The antibody covers a surface of loops and short strands, flanked by helices, on a type IV Mrr restriction endonuclease domain-containing protein from Bacillaceae. Hydrophobic side chains lie beside glutamates and basic residues on this surface.

Target sequence: MNGYEFEHYLELLFNNNGIPALRTPSSGDFGADLVLEGYERVVVQAKRYKNKVGIKAVQEINSAKSYYKAHEAWVITNNFFTPQAVKLAEVTGVKLIDRNELANLILKFKKTDEVSNSG

Starting antibody Fv: VH: QVQLVQSGAEVKKPGASVKVSCKASGYNIARHVLNWMRQAPGQGLEWMGWIFDLLDGTTYADKFQGRVTFTLDTSISTAYMELSRLRSDDTAVYYCARTSRLGGPRKIAISIWGQGTLVTVSS VL: DVVMTQSPLSLPVTLGQPASISCRSSQSLLLVRGDNALHWYLQKPGQSPQLLIYLASNRASGVPDRFSGSGSGTDFTLKISRVEAEDVGVYYCMQGVYTPYTFGQGTKLEIK

Numbering is sequential along each chain and follows no antibody scheme. All structures and changes in binding are computational predictions, unconfirmed by measurement.

## Heavy-chain R106I

R106I, in CDR-H3, is predicted to impair binding severely. The arginine lies against target L22, but the mutant cannot be placed reliably on the target, so its contacts offer no explanation. The starting design remains the current lead.

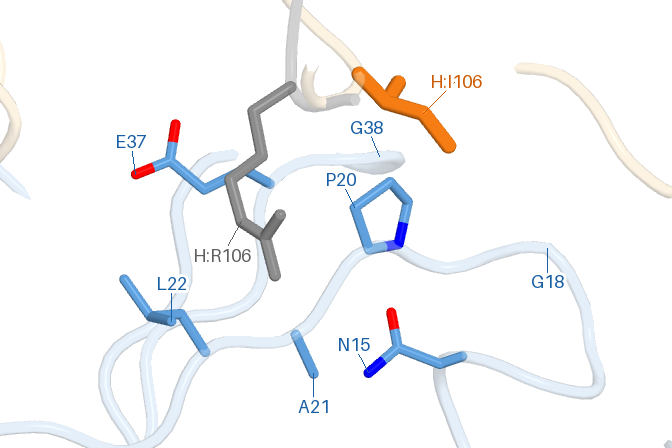
Heavy-chain R106I is laid onto the earlier pose near target P20 and L22, with the old side chain gray, the new one orange and target residues blue. Only one of the repeated predictions is pictured each time, with dashes for its possible hydrogen bonds; the description keeps to bonds found in a majority of the models.

## Light-chain R33S

The CDR-L1 mutant R33S is predicted to bind more tightly and becomes the current lead. Arginine forms a salt bridge with target E37 but also sits near target R41, whereas serine only grazes target L22 and E37. Light-chain V32 now meets target L22, and light-chain Y101 meets target Y39. Relief of charge repulsion and the added packing may outweigh the lost salt bridge.

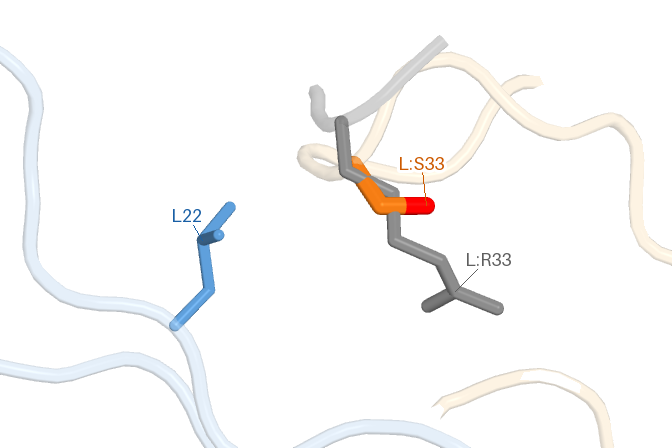
Light-chain R33S is shown near target L22, with the old binder laid onto the new pose.

## Light-chain L31K

L31K, also in CDR-L1, leaves predicted binding about the same and is not kept. Lysine preserves leucine's packing against target E37 and adds a hydrogen bond to its backbone, a gain perhaps offset by the cost of immobilizing a flexible side chain.

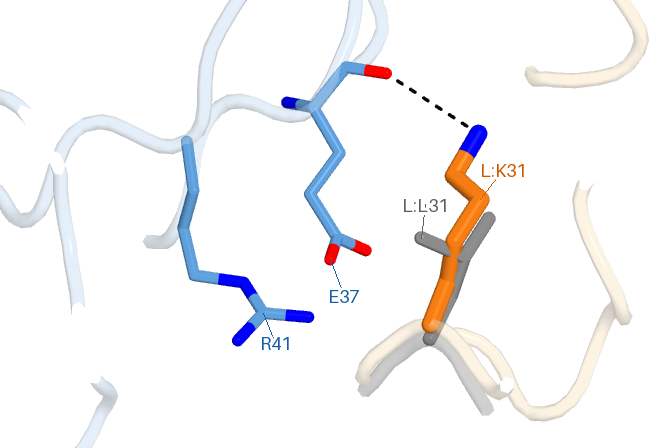
Light-chain L31K is shown with target E37 and R41.

## Light-chain G96T

In CDR-L3, G96T is predicted to be harmless but no improvement. Glycine and threonine both only brush target G38, so the added atoms apparently find little to engage. Glycine stays.

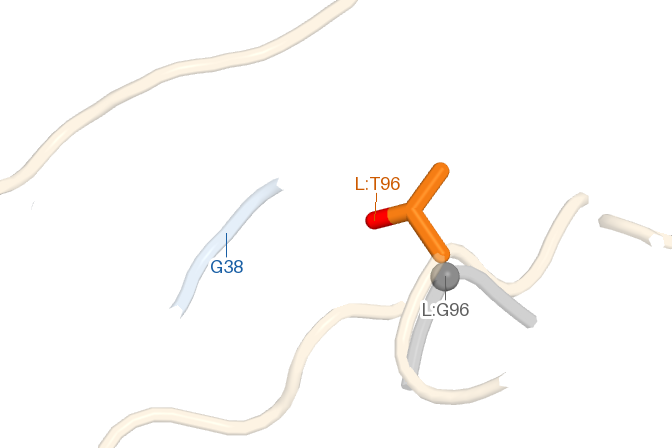
Light-chain G96T appears beside target G38.

## Heavy-chain L54F

The CDR-H2 substitution L54F is predicted to destabilize the complex greatly and is rejected. Leucine nestles among target N17, F109 and T112. A rigid aromatic ring may not fit there, although the mutant yields no dependable structure against which to check this inference.

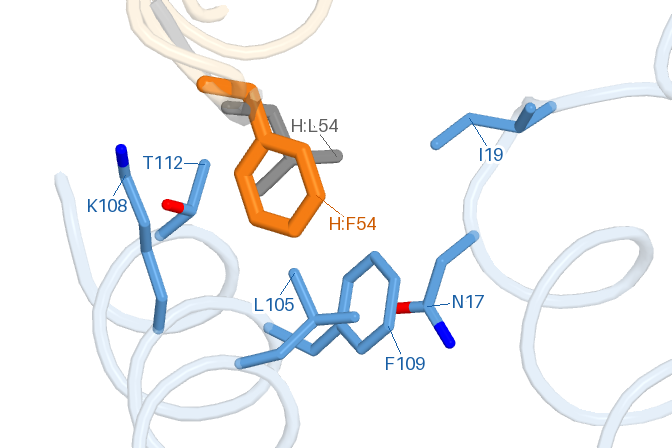
Heavy-chain L54F is shown among target N17, I19, F109 and T112.

## Light-chain Y98W

Little change in binding is predicted for Y98W in CDR-L3, and the current lead stands. Tyrosine skims target R41 and K69, while the larger tryptophan rests against K69. Packing against a mobile lysine may be worth little.

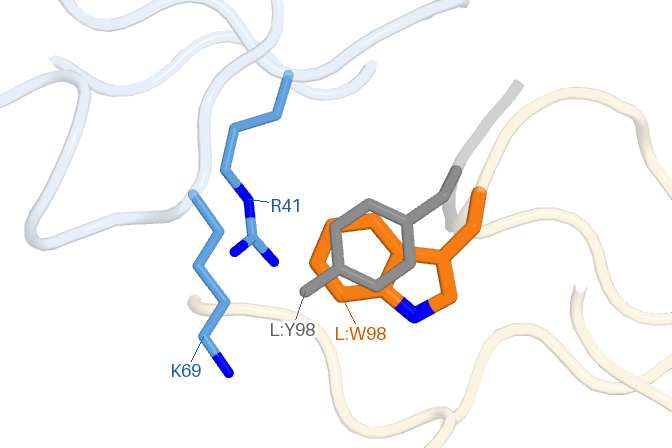
Light-chain Y98W appears with target R41 and K69.

## Heavy-chain G57K

G57K, in CDR-H2, is predicted to stabilize the complex and joins light-chain R33S in the current lead. Glycine makes no lasting target contact, whereas lysine forms salt bridges with target E40 and E72, a charge match that probably drives the gain. Heavy-chain T99 and I108 also settle against target Y39, and light-chain T99 gains a hydrogen bond to target E40.

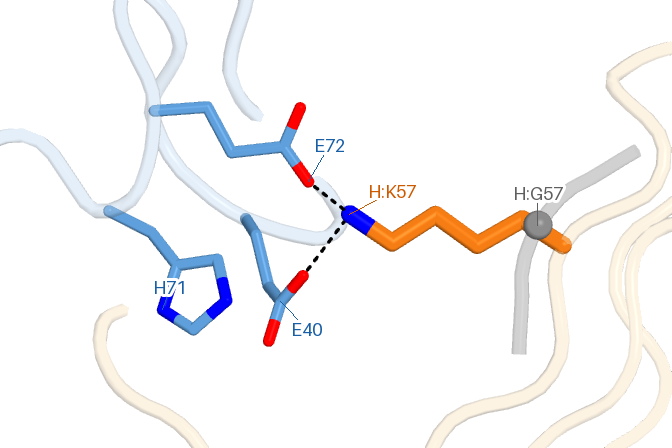
Heavy-chain G57K is shown with target E40, H71 and E72.

## Heavy-chain D53P

In the same loop, D53P is predicted to improve binding and is carried forward. Both residues hydrogen-bond to target K108 through their backbone. Heavy-chain L55 gains contact with target W74, while heavy-chain L54 loses contact with target N17 and T112. This exchange does not clearly explain the result, but proline may stiffen the loop in a favorable shape.

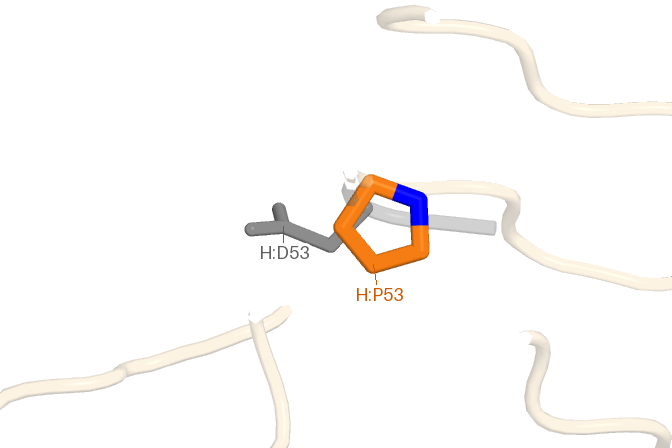
Heavy-chain D53P is shown with no target residue close enough to draw.

## Heavy-chain I108T

The CDR-H3 mutant I108T is predicted to bind far more weakly and is discarded. Isoleucine fits against target P20, G38 and Y39, while the smaller, polar threonine scarcely reaches the latter two. Light-chain T99 also releases target E40, and heavy-chain L55 shifts from target W74 to F109. Losing this hydrophobic packing seems to unsettle the wider interface.

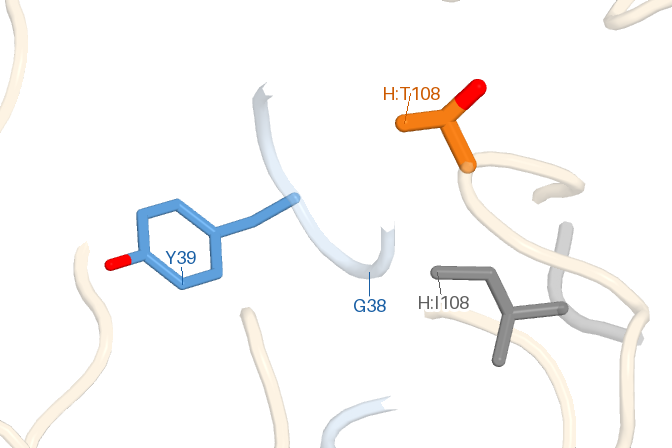
Heavy-chain I108T is shown near target G38 and Y39, with the old binder laid onto the new pose.

## Heavy-chain G26A

G26A, in CDR-H1, is predicted to be neutral and is not adopted. Neither residue holds a steady contact with the target, and new packing between heavy-chain R101 and target G18 brings no evident benefit.

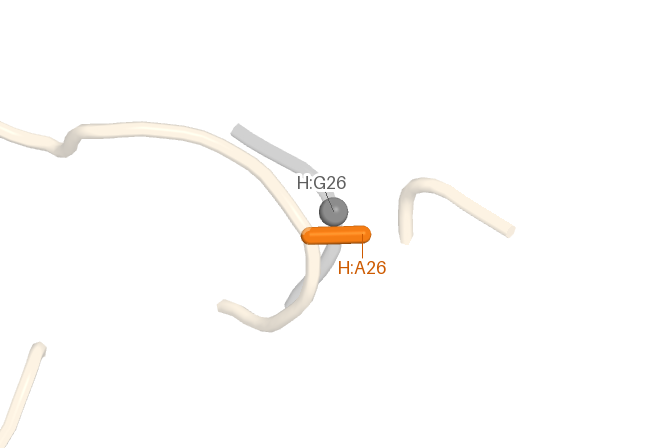
Heavy-chain G26A has no target residue near enough to be drawn.

## Light-chain T99H

Predicted binding is essentially unchanged by T99H in CDR-L3, so threonine remains. Histidine trades a hydrogen bond to target E40 for one to the backbone of target Y39, still lies against E40, and reaches target H71. Light-chain Y101 meanwhile loses its packing with target Y39, and the changes plausibly cancel.

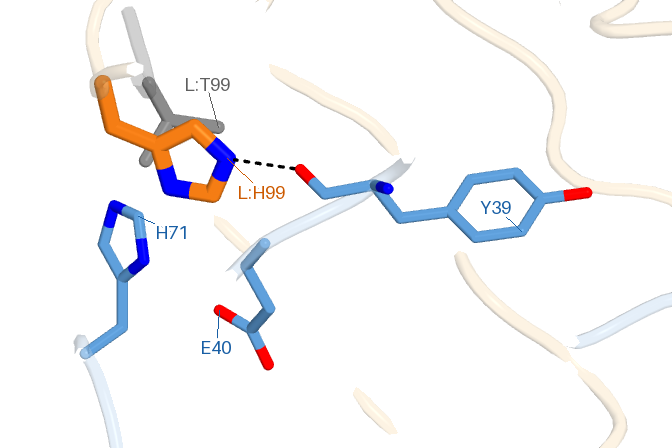
Light-chain T99H appears with target Y39, E40 and H71.

## Heavy-chain W50Y

The CDR-H2 mutant W50Y is predicted to bind about as tightly as the current lead and does not replace it. Tryptophan covers target Y39 and E40. Tyrosine keeps the Y39 contact and hydrogen-bonds to E40, which heavy-chain T59 now also engages. These polar gains may be balanced by light-chain Y101 losing its hold on target Y39.

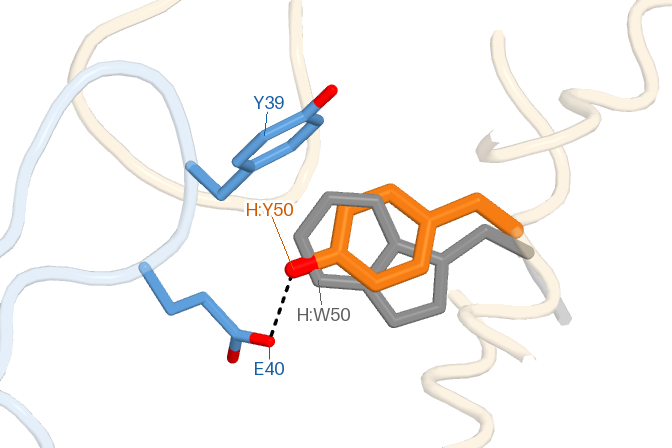
Heavy-chain W50Y is shown beside target Y39 and E40.

## Light-chain V32Y

V32Y, in CDR-L1, is predicted to neither help nor harm, and valine is retained. Both residues touch target L22 and make a backbone hydrogen bond to target E37. Tyrosine exchanges packing against E37 for target V35 and Y68, while light-chain S33 adds contacts with target L22 and E37. The contacts do not reveal why this wider reach brings no gain.

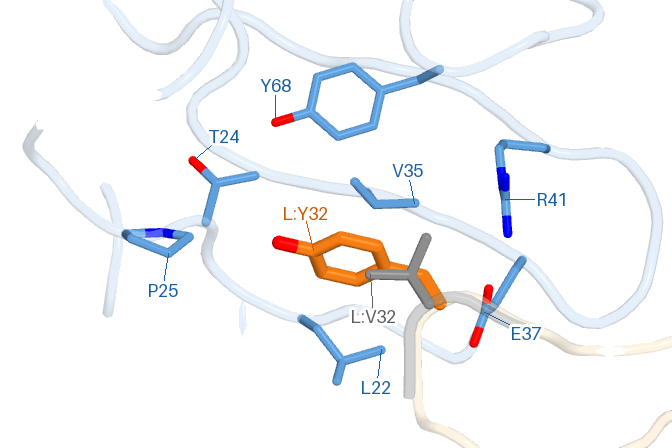
Light-chain V32Y is shown among target L22, V35, E37 and Y68.

## Heavy-chain R106F

In CDR-H3, R106F is predicted to be harmful and is set aside. Phenylalanine keeps arginine's contacts with target P20 and L22 and adds target A21, while heavy-chain L54 regains target N17 and T112. However, the backbone of light-chain S33 loses its hydrogen bond to target E37. Extra packing apparently cannot replace arginine, whose charge may suit the nearby glutamate.

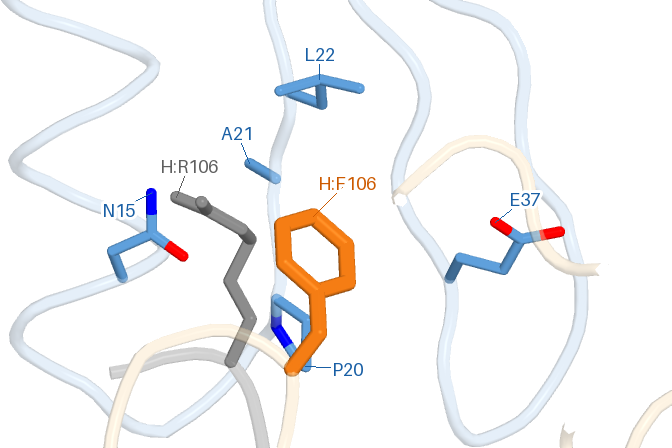
Heavy-chain R106F appears with target P20, A21, L22 and E37.

## Heavy-chain V33P

Weaker binding is predicted for V33P in CDR-H1, leaving the current lead in place. Valine rests against target Y39, whereas proline has no persistent target contact and may also distort the backbone. A new contact between heavy-chain R101 and target G18 does not appear to compensate.

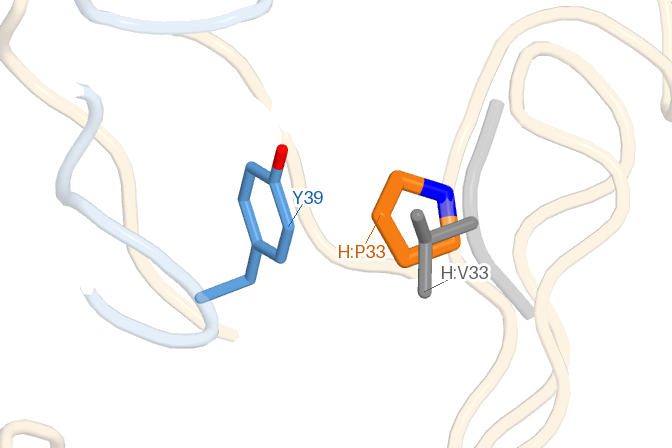
Heavy-chain V33P is shown beside target Y39.

## Heavy-chain R106A

R106A, in CDR-H3, is predicted to impair binding and is not kept. Alanine still touches target P20 but falls short of target L22, and light-chain S33 again loses its backbone hydrogen bond to target E37. Since isoleucine, phenylalanine and alanine all fare worse, this position probably benefits from arginine's combination of reach, flexibility and charge.

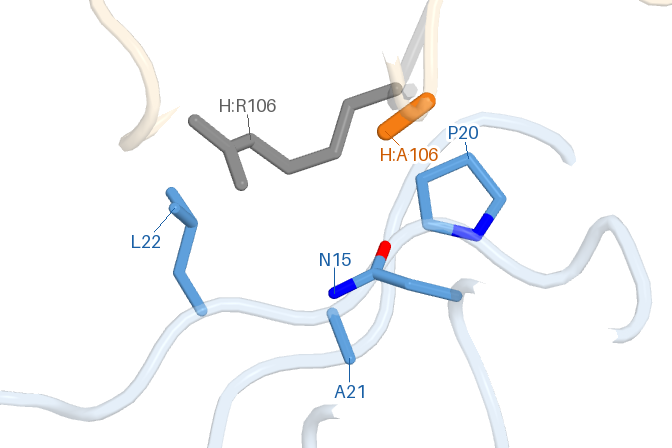
Heavy-chain R106A appears with target N15, P20, A21 and L22.

## The resulting interface

The best design of the series combines light-chain R33S with heavy-chain D53P/G57K and is predicted to bind far more tightly than the starting antibody, through a confidently modelled interface.

Final sequence: VH: QVQLVQSGAEVKKPGASVKVSCKASGYNIARHVLNWMRQAPGQGLEWMGWIFPLLDKTTYADKFQGRVTFTLDTSISTAYMELSRLRSDDTAVYYCARTSRLGGPRKIAISIWGQGTLVTVSS VL: DVVMTQSPLSLPVTLGQPASISCRSSQSLLLVSGDNALHWYLQKPGQSPQLLIYLASNRASGVPDRFSGSGSGTDFTLKISRVEAEDVGVYYCMQGVYTPYTFGQGTKLEIK

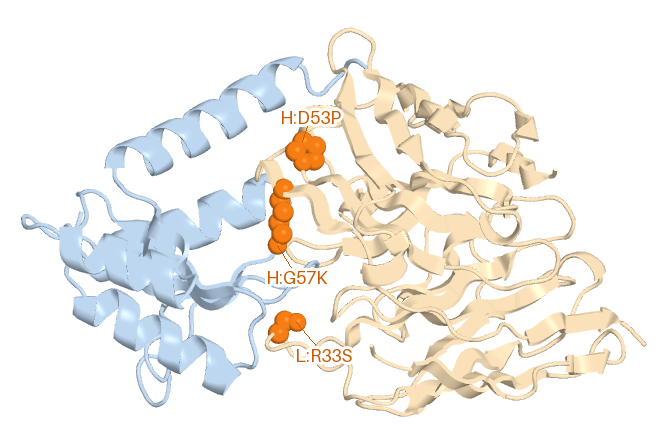
The whole final complex is shown with the target pale blue, the binder pale orange and the side chains that differ from the start as orange spheres.

The predictions favor a hydrophobic center around target Y39, supplied by aliphatic heavy-chain V33 and I108 and an aromatic residue, tryptophan or tyrosine, at heavy-chain position 50. Heavy-chain F52, L54 and L55 extend this cover across target I19, F109 and W74, with proline preferred to aspartate at position 53 of their loop.

Around that center, they favor lysine at heavy-chain position 57 facing target E40 and E72, arginine at heavy-chain position 106 across target P20 and L22, and a small, neutral residue at light-chain position 33, where arginine approaches target R41. Enlarging the other tested light-chain residues offers no predicted advantage. The substitutions they argue against are an aromatic ring at heavy-chain position 54, a smaller polar residue at heavy-chain 108, proline at heavy-chain 33 and nonpolar replacements for heavy-chain R106.